Interviewer: The target is 8-oxo-dGTP diphosphatase from Gammaproteobacteria: MRIPVAVGVVFNEHGQVLVAKRLAHQHQGDCWEFPGGKIEPHENEGQALRRELFEEVGIVVTHHEAWMKVDHDYDDKSVCLIVHKITGFSGEPVGCEGQEVKWVLPSALLSLPFPMANHRIVNALQSSLTSD

The starting design is a 91-residue minibinder: VILLDPFNELPPPEKPRDIGPGDPIFDGLVDEMVDAIDEEDEDLTELTPDGMYAQMRAFEARGMTKRAFIRLMAQLFGAWEERQAAKAAAQ

Folding the sequences together gives this model.
């Protein structure tokens, strides 16, 4: 059974997506990532997204829709990234744990270092732009 | 949107409660709050981070950890959305 991880791809009104830089002392530090975290017992995907995004970047999610899933194997665990597009939220994102956050056009994501599991999300965002 | 605190009159515990789903106090708070929001016809999509932080401080003063409060709000949003979906389906 893969560990379910909720991942939020947050869009602003300019079509940019929100990314956060992992702190240097964390696993895969200095890489960028999309905000999210493990889905806890008794949570559905939306509840996990709301909890994690408020904890990590201080926004209140008001609209989300399921988009894609990414299965990934690490040496010591297997995860399923359950990825939602987030197009409704209130507040301005900040790094609530001291991490750097920024808005990035999808095309510019290719120049940022991401963990391997997130590469499939980054690539999918490129296809959405072209196949719209 | 200002969330109601239906347990405001309870005395605070001597140490913070780090409770979650399945705890009777936690589950009762979710039920009480979603009922109150529904009765007042509040729109949770209008909730802001400032409103969330104000409510978090109020619940912490009543002896709930930050972690427990954030879980409470996530559960509350889910319950509220289920009610909105049920209302829409009945229209």
């Amino acid at each position: 059974m893969r560990i379910p991880v909720a991942v939020g791809v947050v869009f602003n009104e300019h079509g940019q997506v929100l990314v956060a830089k992992r702190l240097a002392h964390q696993h895969q530090g200095d890489c960028w990532e999309f905000p999210g975290g493990k889905i806890e017992p008794h949570e559905n995907e939306g509840q996990a997204l709301r909890r994690e995004l408020f904890e990590e970047v201080g926004i209140v999610v008001t609209h989300h829709e399921a988009w894609m899933k990414v299965d990934h194997d690490y040496d010591d665990k297997s995860v399923c990234l359950i990825v939602h597009k987030i197009t409704g939220f209130s507040g301005e994102p900040v790094g609530c744990e001291g991490q750097e956050v920024k808005w990035v056009l999808p095309s510019a994501l290719l120049s940022l270092p991401f963990p391997m599991a997130n590469h499939r999300i980054v690539n999918a965002l490129q296809s959405s732009l072209t196949s719209d | 949107v200002i969330l109601l605190d239906p347990f405001n009159e309870l005395p605070p515990p001597e140490k913070p409660r780090d409770i979650g789903p399945g705890d009777p106090i936690f589950d009762g708070l979710v039920d009480e709050m979603v009922d109150a929001i529904d009765e007042e016809d509040e729109d949770l999509t209008e909730l802001t981070p400032d409103g969330m932080y104000a409510q978090m401080r109020a619940f912490e003063a009543r002896g709930m950890t930050k972690r427990a409060f954030i879980r409470l709000m996530a559960q509350l949003f889910g319950a509220w959305e289920e009610r909105q979906a049920a209302k829409a389906a009945a229209q």

Where do they meet?

Designer: Along a target helix carrying Q47, R50, R51, F54 and E55, with strand residues V60, T62 and S90 and loop residues E40 and H42 nearby. The binder mainly uses its second and third helices. All structures and outcomes here are computed rather than measured, so real binding may differ.

Interviewer: Binder loop residue T45 rests against target T62. Is T45V an improvement over the starting design, our incumbent?

Designer: No, it's predicted to be a big step backward, with no reliable bound structure. Valine is about threonine's size but lacks its hydroxyl, so the loop may need that polar group.

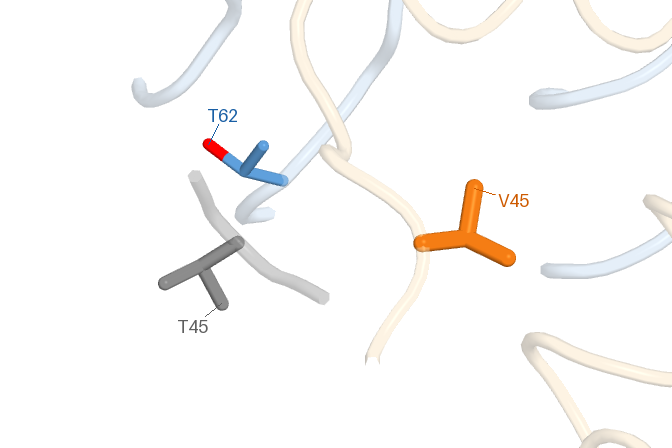
T45V beside target T62, with the old side chain gray, the new one orange and target residues blue. The close-ups each come from a single predicted structure, whose polar contacts are dashed; some don't hold up in repeat predictions, and the text doesn't count them.

Interviewer: Binder L47 makes a backbone hydrogen bond to target S90, and binder Q75 hydrogen-bonds to the backbone of target H42. Suppose L47Y/Q75N were introduced. What would happen to binding?

Designer: It's expected to weaken sharply, and no clear docking emerges. The shorter asparagine might not reach H42, but the bulky tyrosine could also be responsible.

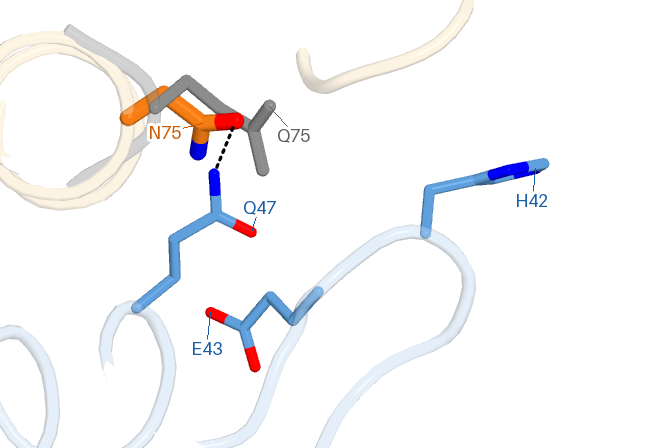
Q75N near target H42, E43 and Q47.

Interviewer: Were the binder to carry only Q75L at that H42 contact, how would it fare?

Designer: Far worse than the incumbent, by prediction, and its placement is uncertain. Leucine's side chain cannot hydrogen-bond, which suggests that glutamine's amide matters.

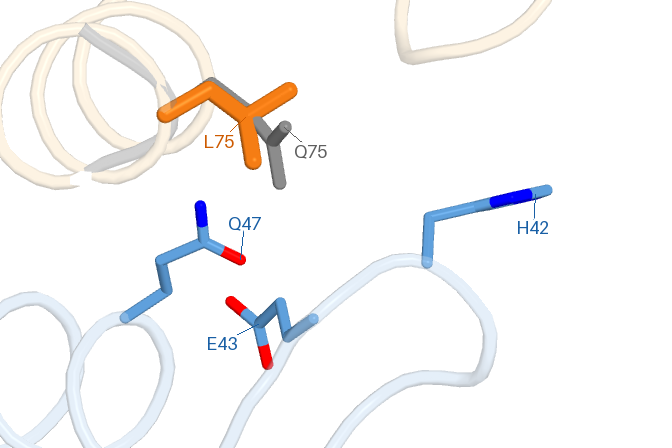
Q75L near target H42, E43 and Q47.

Interviewer: In the binder's third helix, I70 lies against target R51, F54 and E55, while E81 forms a salt bridge with target R50. Assuming I70G/E81L were built, would it beat the incumbent?

Designer: Probably not; it's predicted to fall far short, without a settled position. Glycine removes packing and can loosen a helix, while leucine cannot pair with a charge. Either could hurt.

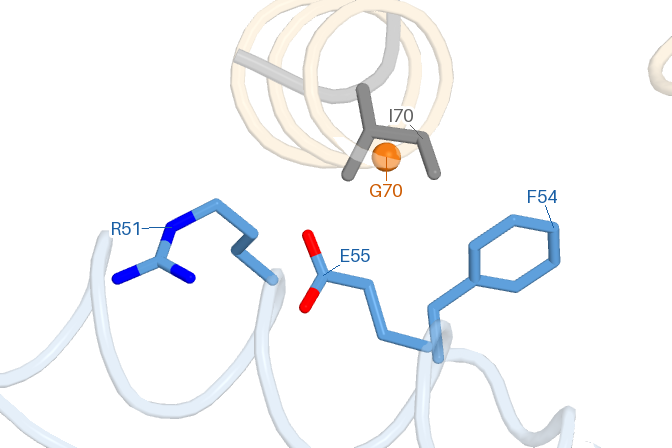
I70G with target R51, F54 and E55.

Interviewer: Y53, in the binder's second helix, leans on target F54. Is Y53R an improvement?

Designer: No, the modelled result is a step backward, with no trustworthy view of the contacts. Losing ring-to-ring packing may be costly in this particular design.

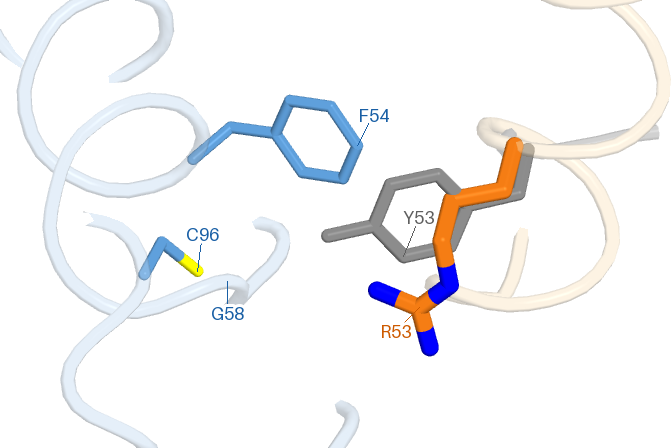
Y53R with target F54, G58 and C96.

Interviewer: Suppose I70A/Q75H were introduced, altering both the packing on the target helix and the bond to target H42. What happens?

Designer: Predicted binding weakens greatly, and the complex is poorly defined. Alanine may leave a gap, and histidine may misplace its hydrogen-bonding atoms, but this mutant cannot separate those effects.

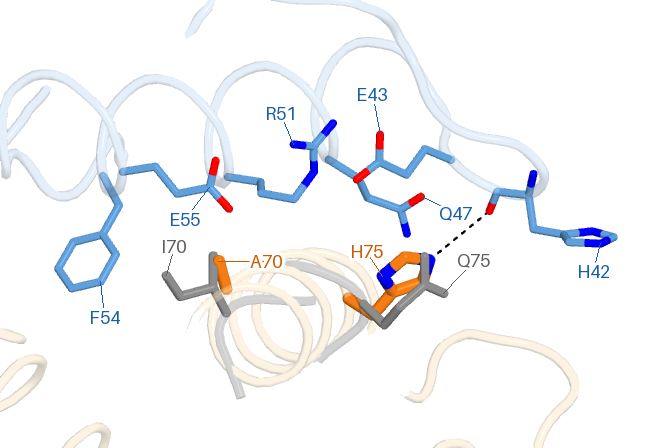
I70A/Q75H with target H42, Q47, R51, F54 and E55.

Interviewer: Binder T48 just grazes target V60 and S90, while binder A74 sits against target Q47 and R51. How would T48S/A74H fare?

Designer: Much worse than the incumbent, according to the prediction, which cannot place it reliably. Histidine could crowd a space suited to alanine, though serine may contribute.

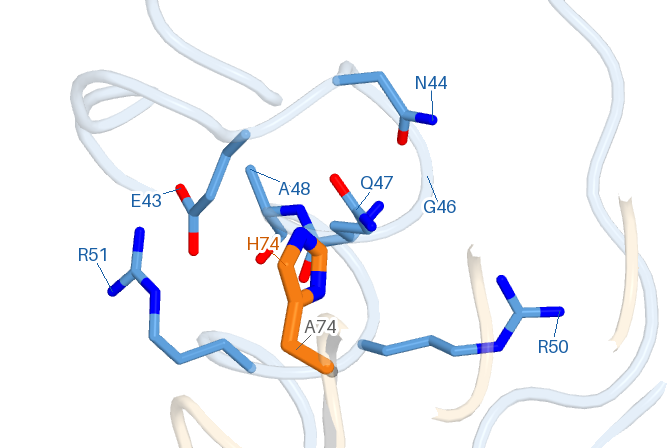
A74H among target E43, Q47, R50 and R51.

Interviewer: T45L/A74T changes that same alanine and the binder threonine beside target T62. Would it beat the incumbent?

Designer: It's expected to fall far short, again with no convincing arrangement. Leucine removes the loop's hydroxyl, and threonine at 74 is bulkier and less comfortable in a helix than alanine. Both are plausible causes.

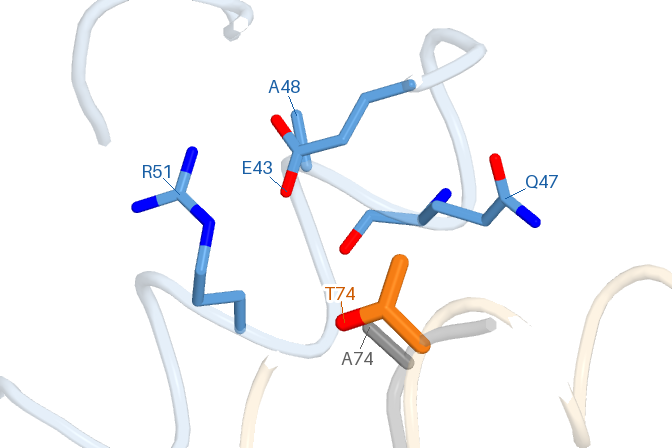
A74T among target E43, Q47, A48 and R51.

Interviewer: Y53E puts an acid where the binder's tyrosine meets target F54. Is that an improvement?

Designer: No, it's a predicted setback, and the contacts are unresolved. A carboxylate is probably a poor partner for phenylalanine's nonpolar, electron-rich face.

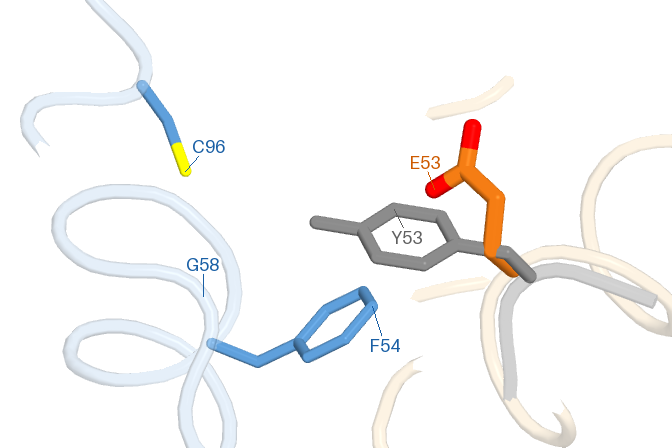
Y53E with target F54, G58 and C96.

Interviewer: Binder F77 nestles against target R50 and V60, one helical turn from the E81 that pairs with R50. What would F77A/E81D do to binding?

Designer: It would weaken it severely in the prediction, leaving no dependable complex. Removing the ring and shortening the acid could each loosen the hold on R50. The starting design remains the incumbent.

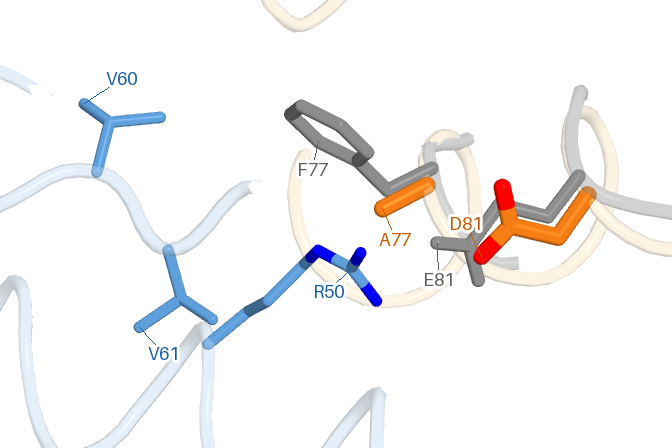
F77A/E81D with target R50, V60 and V61.

Interviewer: Were the binder to carry F77W over target R50 and V60, how would it fare?

Designer: Better, by prediction, so it becomes the incumbent. W77 keeps both contacts and also reaches target T62, while binder R71 gains a salt bridge to target E55. The larger ring probably covers more of the surface between the target's helix and strand.

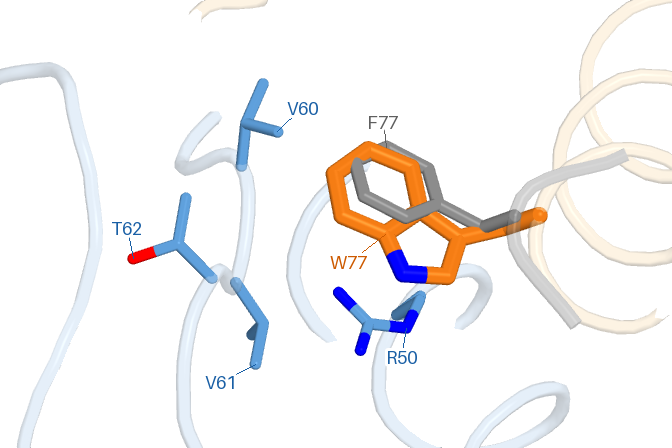
F77W with target R50, V60, V61 and T62.

Interviewer: With W77 carried forward, Q75H replaces the glutamine bonded to target H42. Would that beat the incumbent?

Designer: Probably not; its computed binding falls short. H75 lies against target E43 and Q47, but the hydrogen bond is gone. Binder T45 leaves target T62, and binder R71 loses its packing with target R51 and its bridge to E55. The new contacts apparently don't compensate.

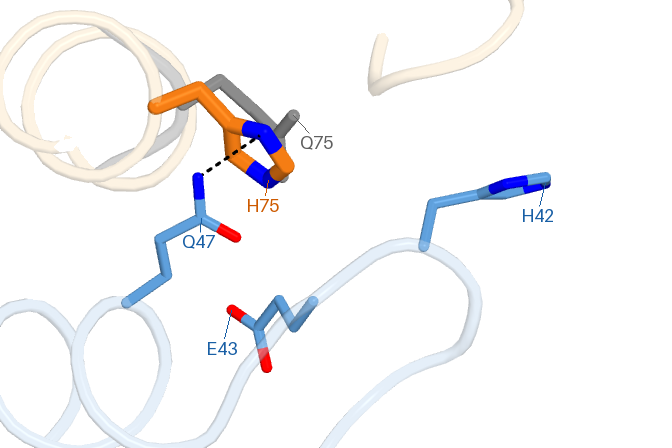
Q75H near target H42, E43 and Q47.

Interviewer: Is T48D, at the binder loop position that skims target V60 and S90, an improvement?

Designer: No, it's a modelled step backward. D48 makes the same faint contacts, so they don't explain the result. Elsewhere, binder R71 loses its salt bridge to target E55, which may contribute.

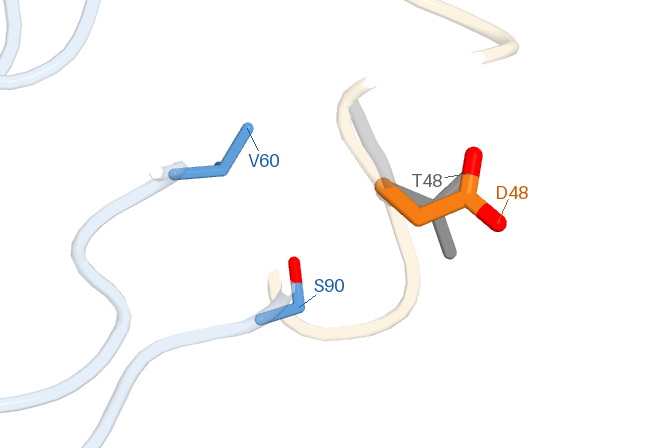
T48D near target V60 and S90.

Interviewer: Suppose I70Y were introduced where the isoleucine meets target R51, F54 and E55. What happens?

Designer: Binding is expected to weaken. Y70 touches the same residues, and binder A74 gains a backbone hydrogen bond to target Q47. However, binder T45 parts from target T62, and binder R71 from target R51, shedding both packing and a like-charge encounter. The bigger side chain may nudge the helix out of its preferred fit.

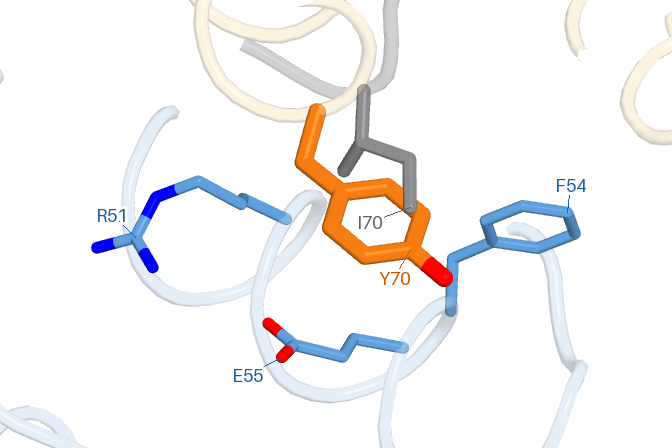
I70Y with target R51, F54 and E55.

Interviewer: How would the binder fare with T45I at its contact with target T62?

Designer: Far worse than the incumbent in the prediction, with no credible docking. Like valine, isoleucine keeps threonine's branching without its hydroxyl, again suggesting a role for that group.

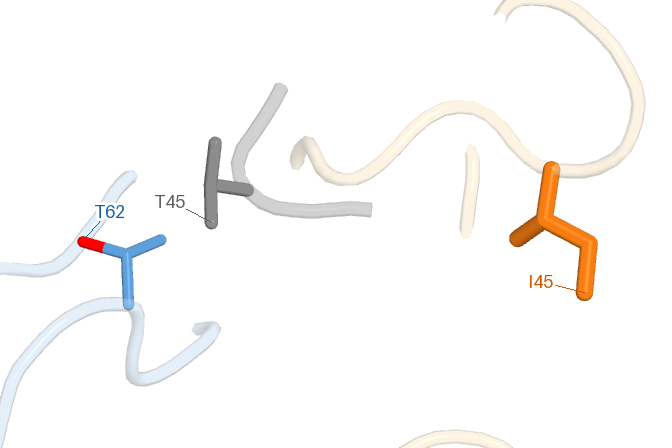
T45I beside target T62.

Interviewer: Assuming Q75N were built as a single replacement at the bond to target H42, would it beat the incumbent?

Designer: Probably not; it's predicted to trail badly, and its position is unclear. Asparagine retains the amide but is one carbon shorter, so reach seems to matter alongside chemistry.

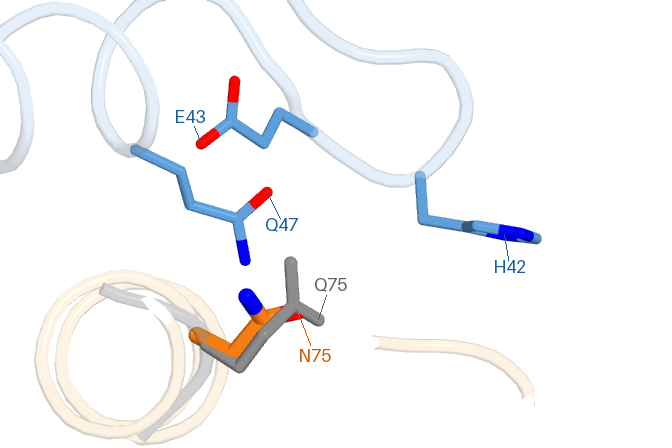
Q75N near target H42, E43 and Q47.

Interviewer: In the binder's second helix, P49 touches target V60, S90 and G91, and Y53 touches target F54. Is P49A/Y53R an improvement?

Designer: Yes, a large predicted improvement, making it the incumbent. A49 sits against target S90 and makes a backbone hydrogen bond to it, while R53 lies on F54. Binder M52 gains contact with target V60, and binder M56 with F54. Binder L47 loses its bond to S90, and binder T45 its contact with T62.

Removing proline frees a backbone NH and may let the helix settle differently, with arginine now suited to F54. Y53R alone is unfavorable in the starting design, so context seems important, but that mutant also lacks W77, and none isolates P49A.

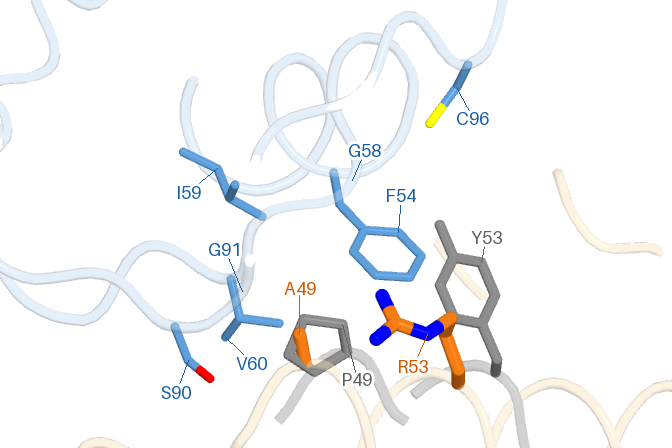
P49A/Y53R with target F54, V60, S90 and G91.

Interviewer: Which design is best overall?

Designer: P49A/Y53R/F77W, predicted to bind far better than the start, with a confidently modelled interface: VILLDPFNELPPPEKPRDIGPGDPIFDGLVDEMVDAIDEEDEDLTELTADGMRAQMRAFEARGMTKRAFIRLMAQLWGAWEERQAAKAAAQ

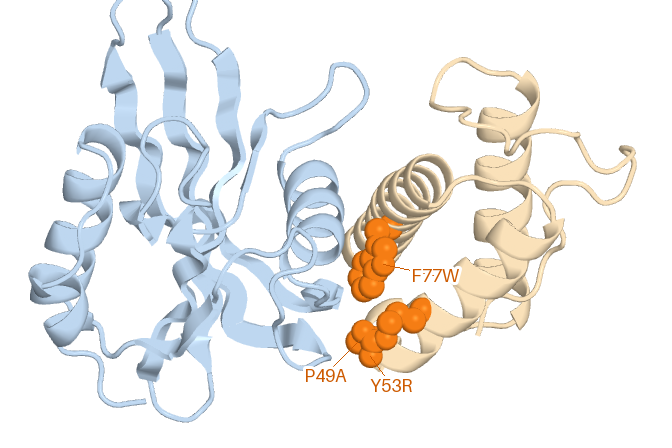
The whole final complex, with the target pale blue, the binder pale orange and the P49A/Y53R/F77W side chains as orange spheres.

Interviewer: What does this target want from a binder?

Designer: The predictions favor close packing around target F54 and V60, bordered by polar contacts. Binder M52, R53, M56 and I70 surround F54, while L47 and M52 cover V60. At binder position 77, they favor a large aromatic, with tryptophan spanning target R50 and T62. Binder E81 pairs with target R50, and binder R71 with target E40 and E55.

They also favor glutamine at binder position 75 to reach the backbone of target H42; leucine, asparagine and histidine all fall short. Alanine at 49, bonded to target S90, is favored together with arginine at 53, so keep those as a pair.

On the binder, they argue against acids at 48 or 53, tyrosine in place of the medium-sized I70, and nonpolar replacements for T45, even though its target contact proves dispensable. Shrinking I70 or enlarging A74 also looks risky, though that evidence comes only from double mutants.